Designing a minibinder against a Roadblock/LC7 protein

The target is a Roadblock/LC7 family protein from Syntrophoarchaeum: MLNDILKNVDGSIAVAIAGYDGMPVASAQTDPNFSIEDAVASAAMGLTYSKKMMEDASAGKVKESMTTTDAAIFFLRPIDEEYWIGMALEANGNLGKARLEMKKAIPLVQKQLQ

The starting binder has 80 residues: SIEDLSEEEKKQVQEYAEKFAEEHLNPAVEKKVNNPDYKFTKKDIEVYKILGIDTSSRSPASIVAEFDDLLDEFLKLLAQ

This is the structural model for those sequences.
Amino acid sequence: MLNDILKNVDGSIAVAIAGYDGMPVASAQTDPNFSIEDAVASAAMGLTYSKKMMEDASAGKVKESMTTTDAAIFFLRPIDEEYWIGMALEANGNLGKARLEMKKAIPLVQKQLQ
Amino acid sequence: SIEDLSEEEKKQVQEYAEKFAEEHLNPAVEKKVNNPDYKFTKKDIEVYKILGIDTSSRSPASIVAEFDDLLDEFLKLLAQ
């Protein structure tokens, strides 16, 4: 599943499913030197903070969080209250395809985690 | 309703989702629906009709937003 997402998305670096405690449940990566454990831990804290900010502002539920740097795009989506899925892309990666692959993956992951 | 779609209609929606992602889900590309002259193709409108999306008297951006939400529901149904 996760390897297929990487193959389907041009410019993919890594993909992970993780809990909000920063513990990866499953992951795959194109670049074996990418520190997916460090990225997941940091992203979990960032997504938790974003959810709290929107809750405090009565702004609804977070659907996605995206961080763009000069080197990469980090794209995160909540799956449910326990898990989220994230993807790292090269700066010129195909984010449209990544969003579609994430939309496809989320219900499949939810079914497997039941 | 999306639960009543034929297998052919489901395939049409799945194929359109790939075009939709390329044209409307990539923020690095200028969104065509912000152009005041933007028009959906006949094939686009056919898929919107399959999903019960009204394309008359509405902005292109609102139609895209509705399809984006319905696509999530459609993919959830397919995963069951």

The site centers on a target helix where L95, G96, L100, P107 and L108 lie among positively charged K97, R99, K103, K104 and K111. Nearby strands carry M66, T68 and I73, and loops add K63 and N94. The binder meets this surface with helices 1 and 4 and the start of helix 2.

Nothing here is measured: all structures and effects on binding are computed. Each variant changes binder positions in the best design so far, the incumbent, and is compared with it.

What comes of changing V to A at position 29 and K to E at positions 42 and 43?

Prediction: The combination is computed to be favorable and becomes the incumbent. These positions in helices 2 and 3 make no lasting target contact before or after, although binder N26 gains a hydrogen bond to the backbone of target G96. A more negative binder may suit the positive site, but no single change can be credited.

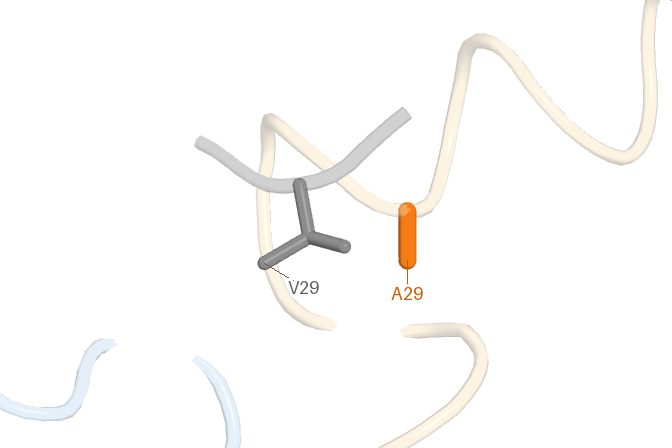
V to A at position 29, with no target residue close enough to draw; close-ups show old side chains gray, new ones orange and target residues blue. Only one of the repeated predictions is pictured each time, with dashes for its possible hydrogen bonds; the description keeps to bonds found in a majority of the models.

How about P to L at position 27, K to Y at 76 and Q to V at 80?

Prediction: This variant is computed to be strongly unfavorable. At the start of helix 2, leucine loses proline's contact with target L95. Y76 still meets target P107, while the binder's tail stops brushing target K111. Binder E22 gains contact with target K97, but binder L71 leaves target K103. The lost packing may explain the cost.

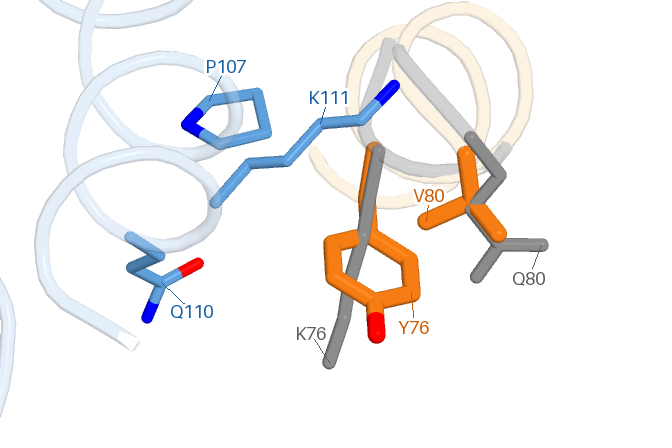
K to Y at position 76 and Q to V at 80, with target P107, Q110 and K111.

What does H to Y at position 24 do?

Prediction: The change is computed to be favorable and is kept. Neither ring at this helix 1 position holds a target contact, so the benefit is probably indirect. Binder D72 adds packing against target K103, while binder A79 loses touch with target L108.

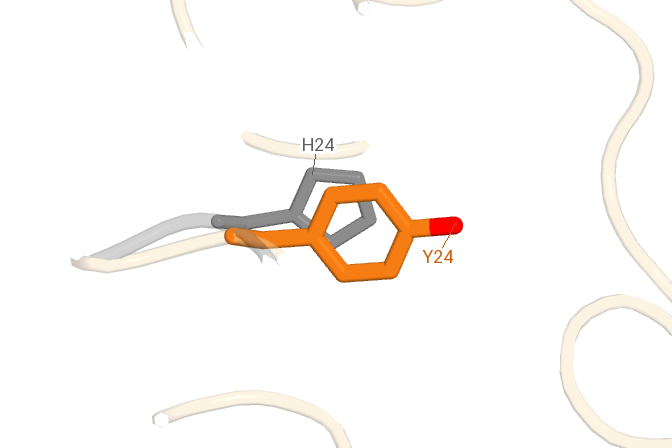
H to Y at position 24, with no target residue close enough to draw.

What follows from L to V at position 25, P to L at 27 and D to S at 68?

Prediction: The computed effect is very unfavorable. Binder L25 lies against target G96 and R99, its backbone hydrogen-bonded to R99; the shorter valine touches target N94 instead. S68 hydrogen-bonds to target K103 but cannot replace aspartate's salt bridge, and binder L71 loses that lysine too. These losses seem to outweigh L27 reaching target M66 alongside L95, and binder E30 pairing with target R99.

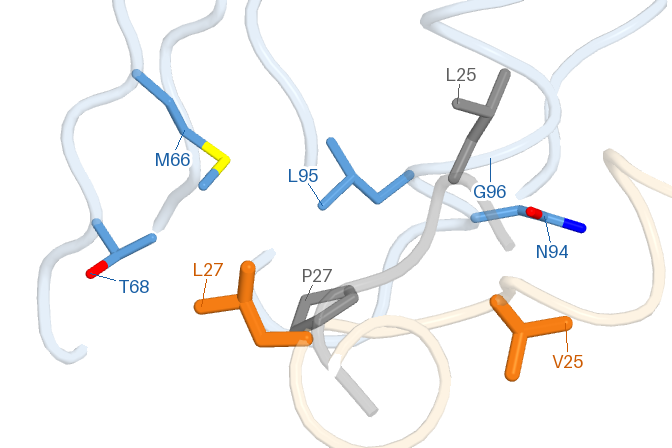
L to V at position 25 and P to L at 27, the old binder overlaid on the new pose, with target M66, N94, L95 and G96.

And A to M at position 21, P to W at 27 and A to V at 79?

Prediction: Together they are computed to be highly unfavorable. In helix 1, M21 reaches beyond target L100 to R99 and K103, possibly crowding its neighbors: binder L25 loses target G96 and its hydrogen bond to R99, and binder L71 loses target K103. W27 gives up target L95 and finds no stable replacement. V79 adds packing against target L108 and K111 but drops the backbone hydrogen bond to K111.

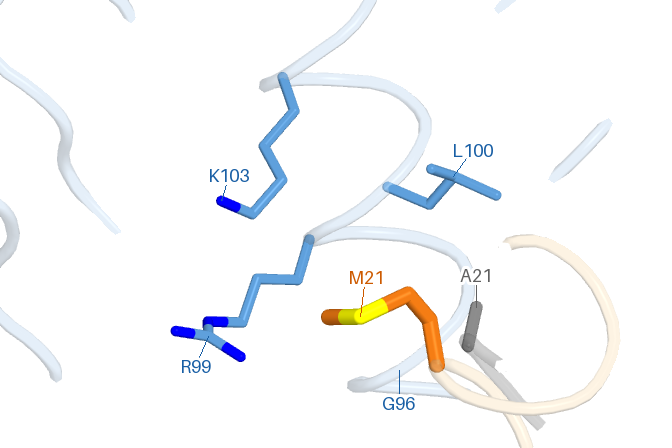
A to M at position 21, with target G96, R99, L100 and K103.

How does E to D at position 9 fare?

Prediction: It is computed to be about neutral, and the incumbent stands. The shorter side chain keeps its charge, and neither version of this helix 1 residue engages the target.

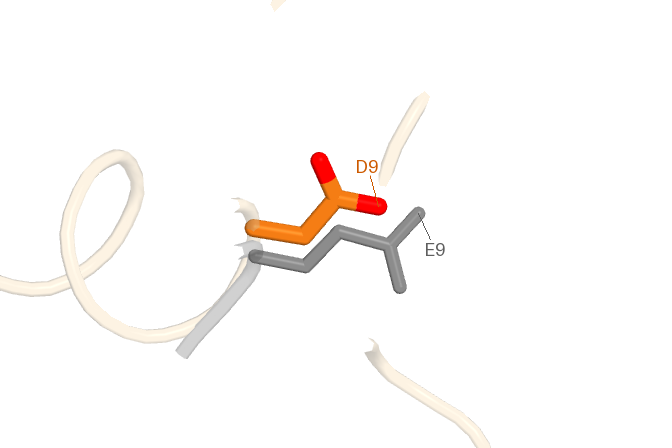
E to D at position 9, with no target residue close enough to draw.

What about A to Y at position 21, A to E at 79 and Q to D at 80?

Prediction: The set is computed to be strongly unfavorable. Y21 spreads from target L100 over G96, R99 and K103, while binder L25 and L71 lose their packing on those three. As with methionine, bulk here appears to displace useful neighbors. E79 keeps alanine's contacts and adds target L108; D80 has no lasting partner.

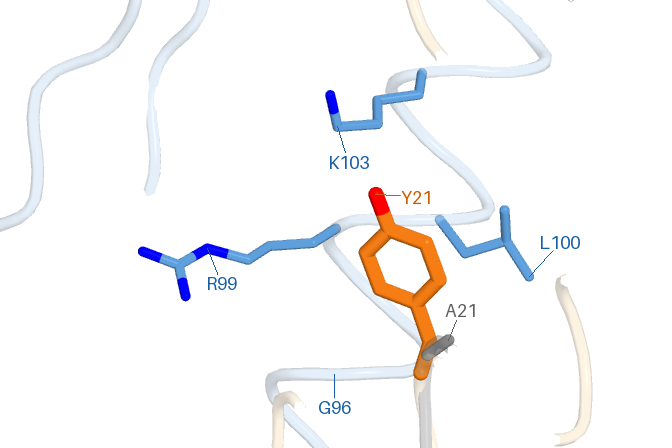
A to Y at position 21, with target G96, R99, L100 and K103.

What happens with A to P at position 17, L to F at 75 and A to Q at 79?

Prediction: The computed result is sharply unfavorable, with no reliable placement of the binder. In the incumbent, A17 grazes target L100, L75 rests against target K103 and K104, and A79 meets target P107 and K111. Proline may disrupt helix 1, or the larger side chains may not fit beneath helix 4.

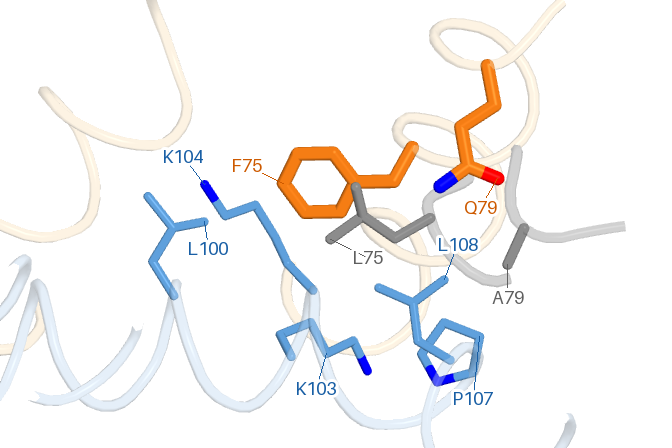
L to F at position 75 and A to Q at 79, with target K103, K104, P107 and L108.

How about P to F at position 27, A to G at 29 and S to T at 59?

Prediction: This variant is computed to be favorable, and all three changes carry forward. Where proline touches only target L95, phenylalanine also covers M66, T68 and I73, a largely nonpolar patch suited to an aromatic ring. Binder E22 gains a hydrogen bond to target N94, and binder E30 a salt bridge to target R99. Positions 29 and 59 stay out of contact, making F27 the likeliest contributor, though it is not tested alone.

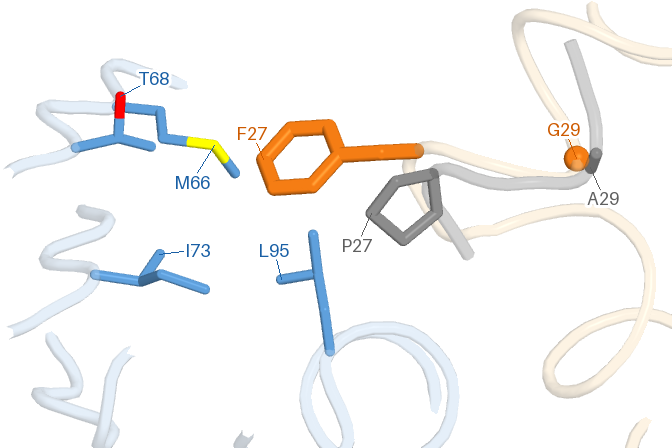
P to F at position 27 and A to G at 29, with target M66, T68, I73 and L95.

What comes of E to I at position 18, E to A at 22 and L to A at 75?

Prediction: These changes are computed to be very unfavorable, leaving the binding geometry uncertain. Isoleucine cannot form E18's salt bridges with target K97 and K104. The alanines lack E22's hydrogen-bonding group for target N94 and L75's reach toward target K103 and K104. Any of these could matter.

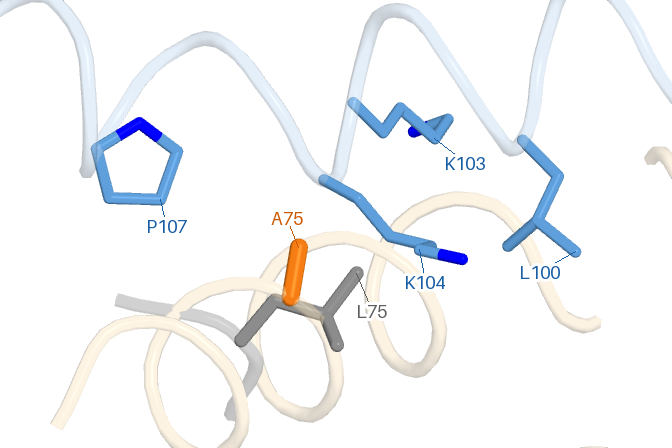
L to A at position 75, with target L100, K103, K104 and P107.

And A to S at position 17, E to A at 30 and L to I at 71?

Prediction: A large unfavorable effect is computed. S17 still grazes target L100 and I71 still meets target K103, but A30 loses the salt bridge to target R99. That loss may contribute, although the contacts hardly explain so large a drop.

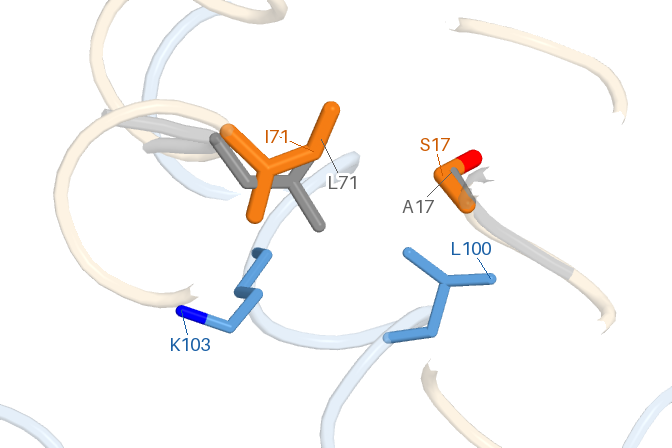
L to I at position 71 and A to S at 17, with target L100 and K103.

What does A to W at position 17 do?

Prediction: This single change is computed to be strongly unfavorable. Tryptophan makes fuller contact with target L100 than alanine does, but binder L71 loses target K103. The large ring may disturb how helices 1 and 4 sit together on the target.

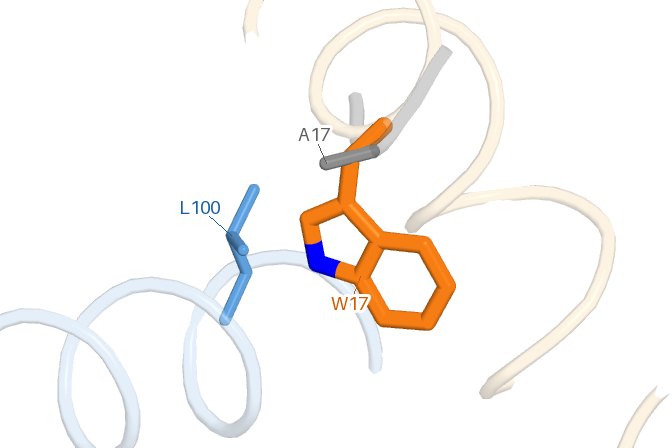
A to W at position 17, with target L100.

What follows from A to R at position 21, D to E at 69 and D to K at 72?

Prediction: The trio is computed to be highly unfavorable, and no dependable complex emerges. In the incumbent's helix 4, D69 pairs with target K63 and D72 with target K103. Lysine at 72 would turn attraction into repulsion, while arginine brings bulk and positive charge to alanine's spot beside target L100.

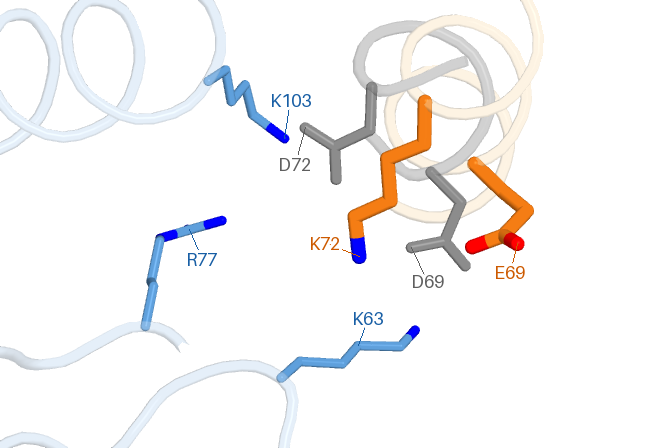
D to K at position 72 and D to E at 69, overlaid on the earlier pose, with target K63, R77 and K103.

How does Q to E at position 80 fare?

Prediction: The computed effect is essentially neutral, so glutamine stays. It only skims target K111, and glutamate forms no lasting salt bridge there, perhaps because the chain end is mobile.

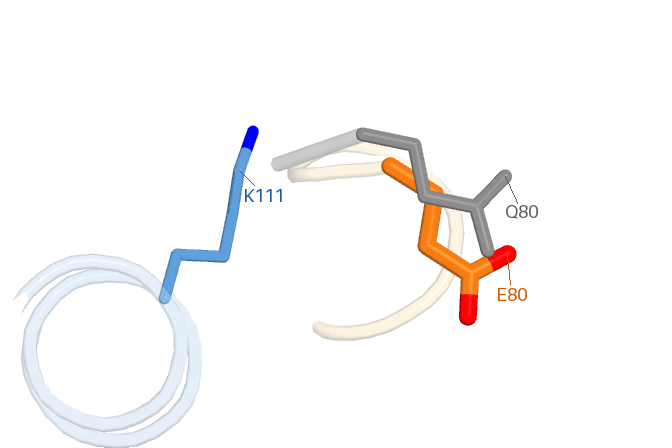
Q to E at position 80, with target K111.

What about E to R at position 18?

Prediction: The change is computed to be severely unfavorable, and the binder cannot be placed with confidence. From helix 1, E18 bridges target K97 and K104 while lying against L100. Arginine would put a positive charge between those lysines, suggesting that the acid matters here.

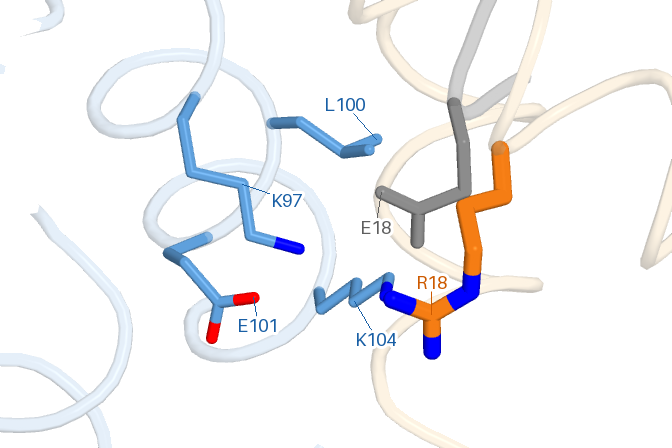
E to R at position 18, overlaid on the earlier pose, with target K97, L100, E101 and K104.

What happens with L to E at position 71, D to N at 72 and K to S at 76?

Prediction: This helix 4 variant is computed to be very unfavorable, with no trustworthy bound arrangement. Glutamate replaces a nonpolar neighbor of target K103, asparagine removes a charge paired with it, and serine shortens the side chain that meets target P107. Moving an acid one position along apparently does not compensate.

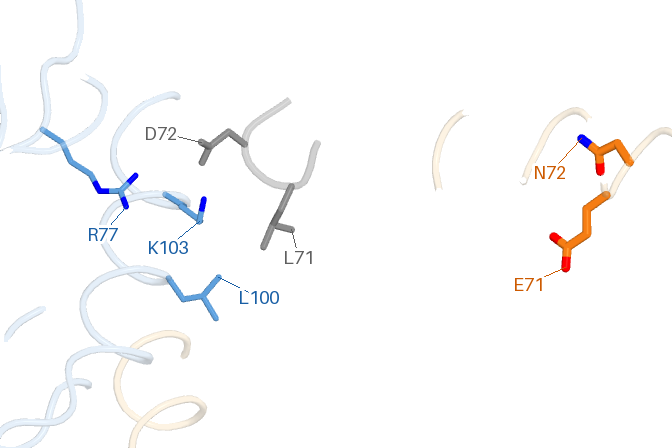
L to E at position 71 and D to N at 72, overlaid on the earlier pose, with target R77, L100 and K103.

What does E to D at position 22 do?

Prediction: It is computed to make little difference and is not kept. The shorter acid loses the hydrogen bond to target N94, which suggests that this bond contributes little.

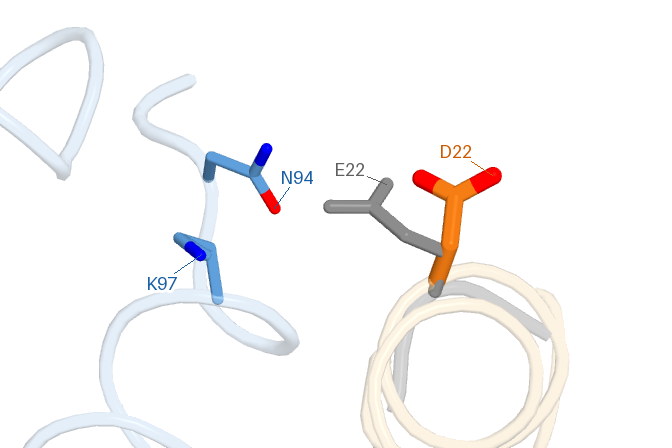
E to D at position 22, with target N94 and K97.

How about L to A at position 25, D to R at 72 and L to K at 75?

Prediction: The computed outcome is strongly unfavorable, with the binder's position unresolved. Alanine trims the side chain covering target G96 and R99, while the new positive charges would face target K103 and K104. Lost packing and repulsion are both plausible causes.

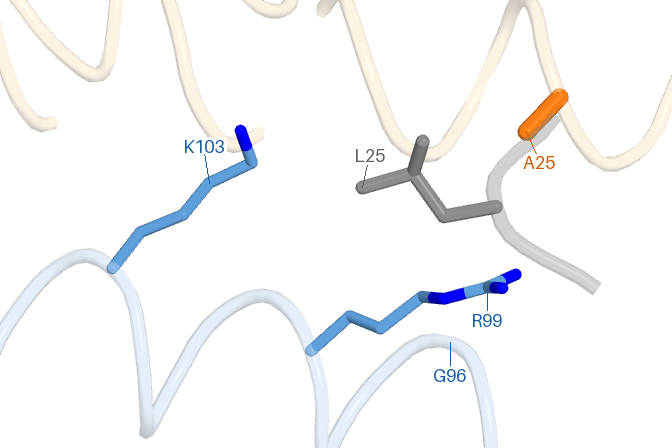
L to A at position 25, overlaid on the earlier pose, with target G96, R99 and K103.

The best design overall is: SIEDLSEEEKKQVQEYAEKFAEEYLNFAGEKKVNNPDYKFTEEDIEVYKILGIDTSSRTPASIVAEFDDLLDEFLKLLAQ

It carries Y24, F27, G29, E42, E43 and T59, and is computed to be far more favorable than the start, with a confidently predicted interface.

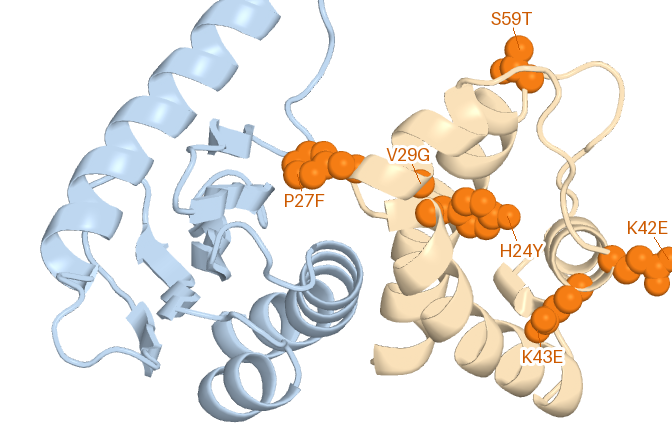
The final complex, with the target pale blue, the binder pale orange and side chains that differ from the start as orange spheres.

Against this target, the predictions favor well-placed acids around close nonpolar packing. The clearest case is binder E18, between target K97 and K104. Binder D68 and D72 pair with target K103, binder E30 with target R99 and binder D69 with target K63, though these are only changed in combinations. For packing, the favored design keeps leucine at 25 over target G96 and R99, leucines at 71 and 75 along the target's K103 and K104 stretch, and phenylalanine at 27 on target M66, T68, I73 and L95. Variants with leucine or tryptophan at 27 fare poorly, but carry other changes too. Tyrosine at 24 helps without a direct contact.

The predictions argue against bulky side chains at 17 and probably 21, positive charges facing the target's lysines, and trimming the interface leucines. They favor new contacts that leave the binder's hold on target R99 and K103 intact.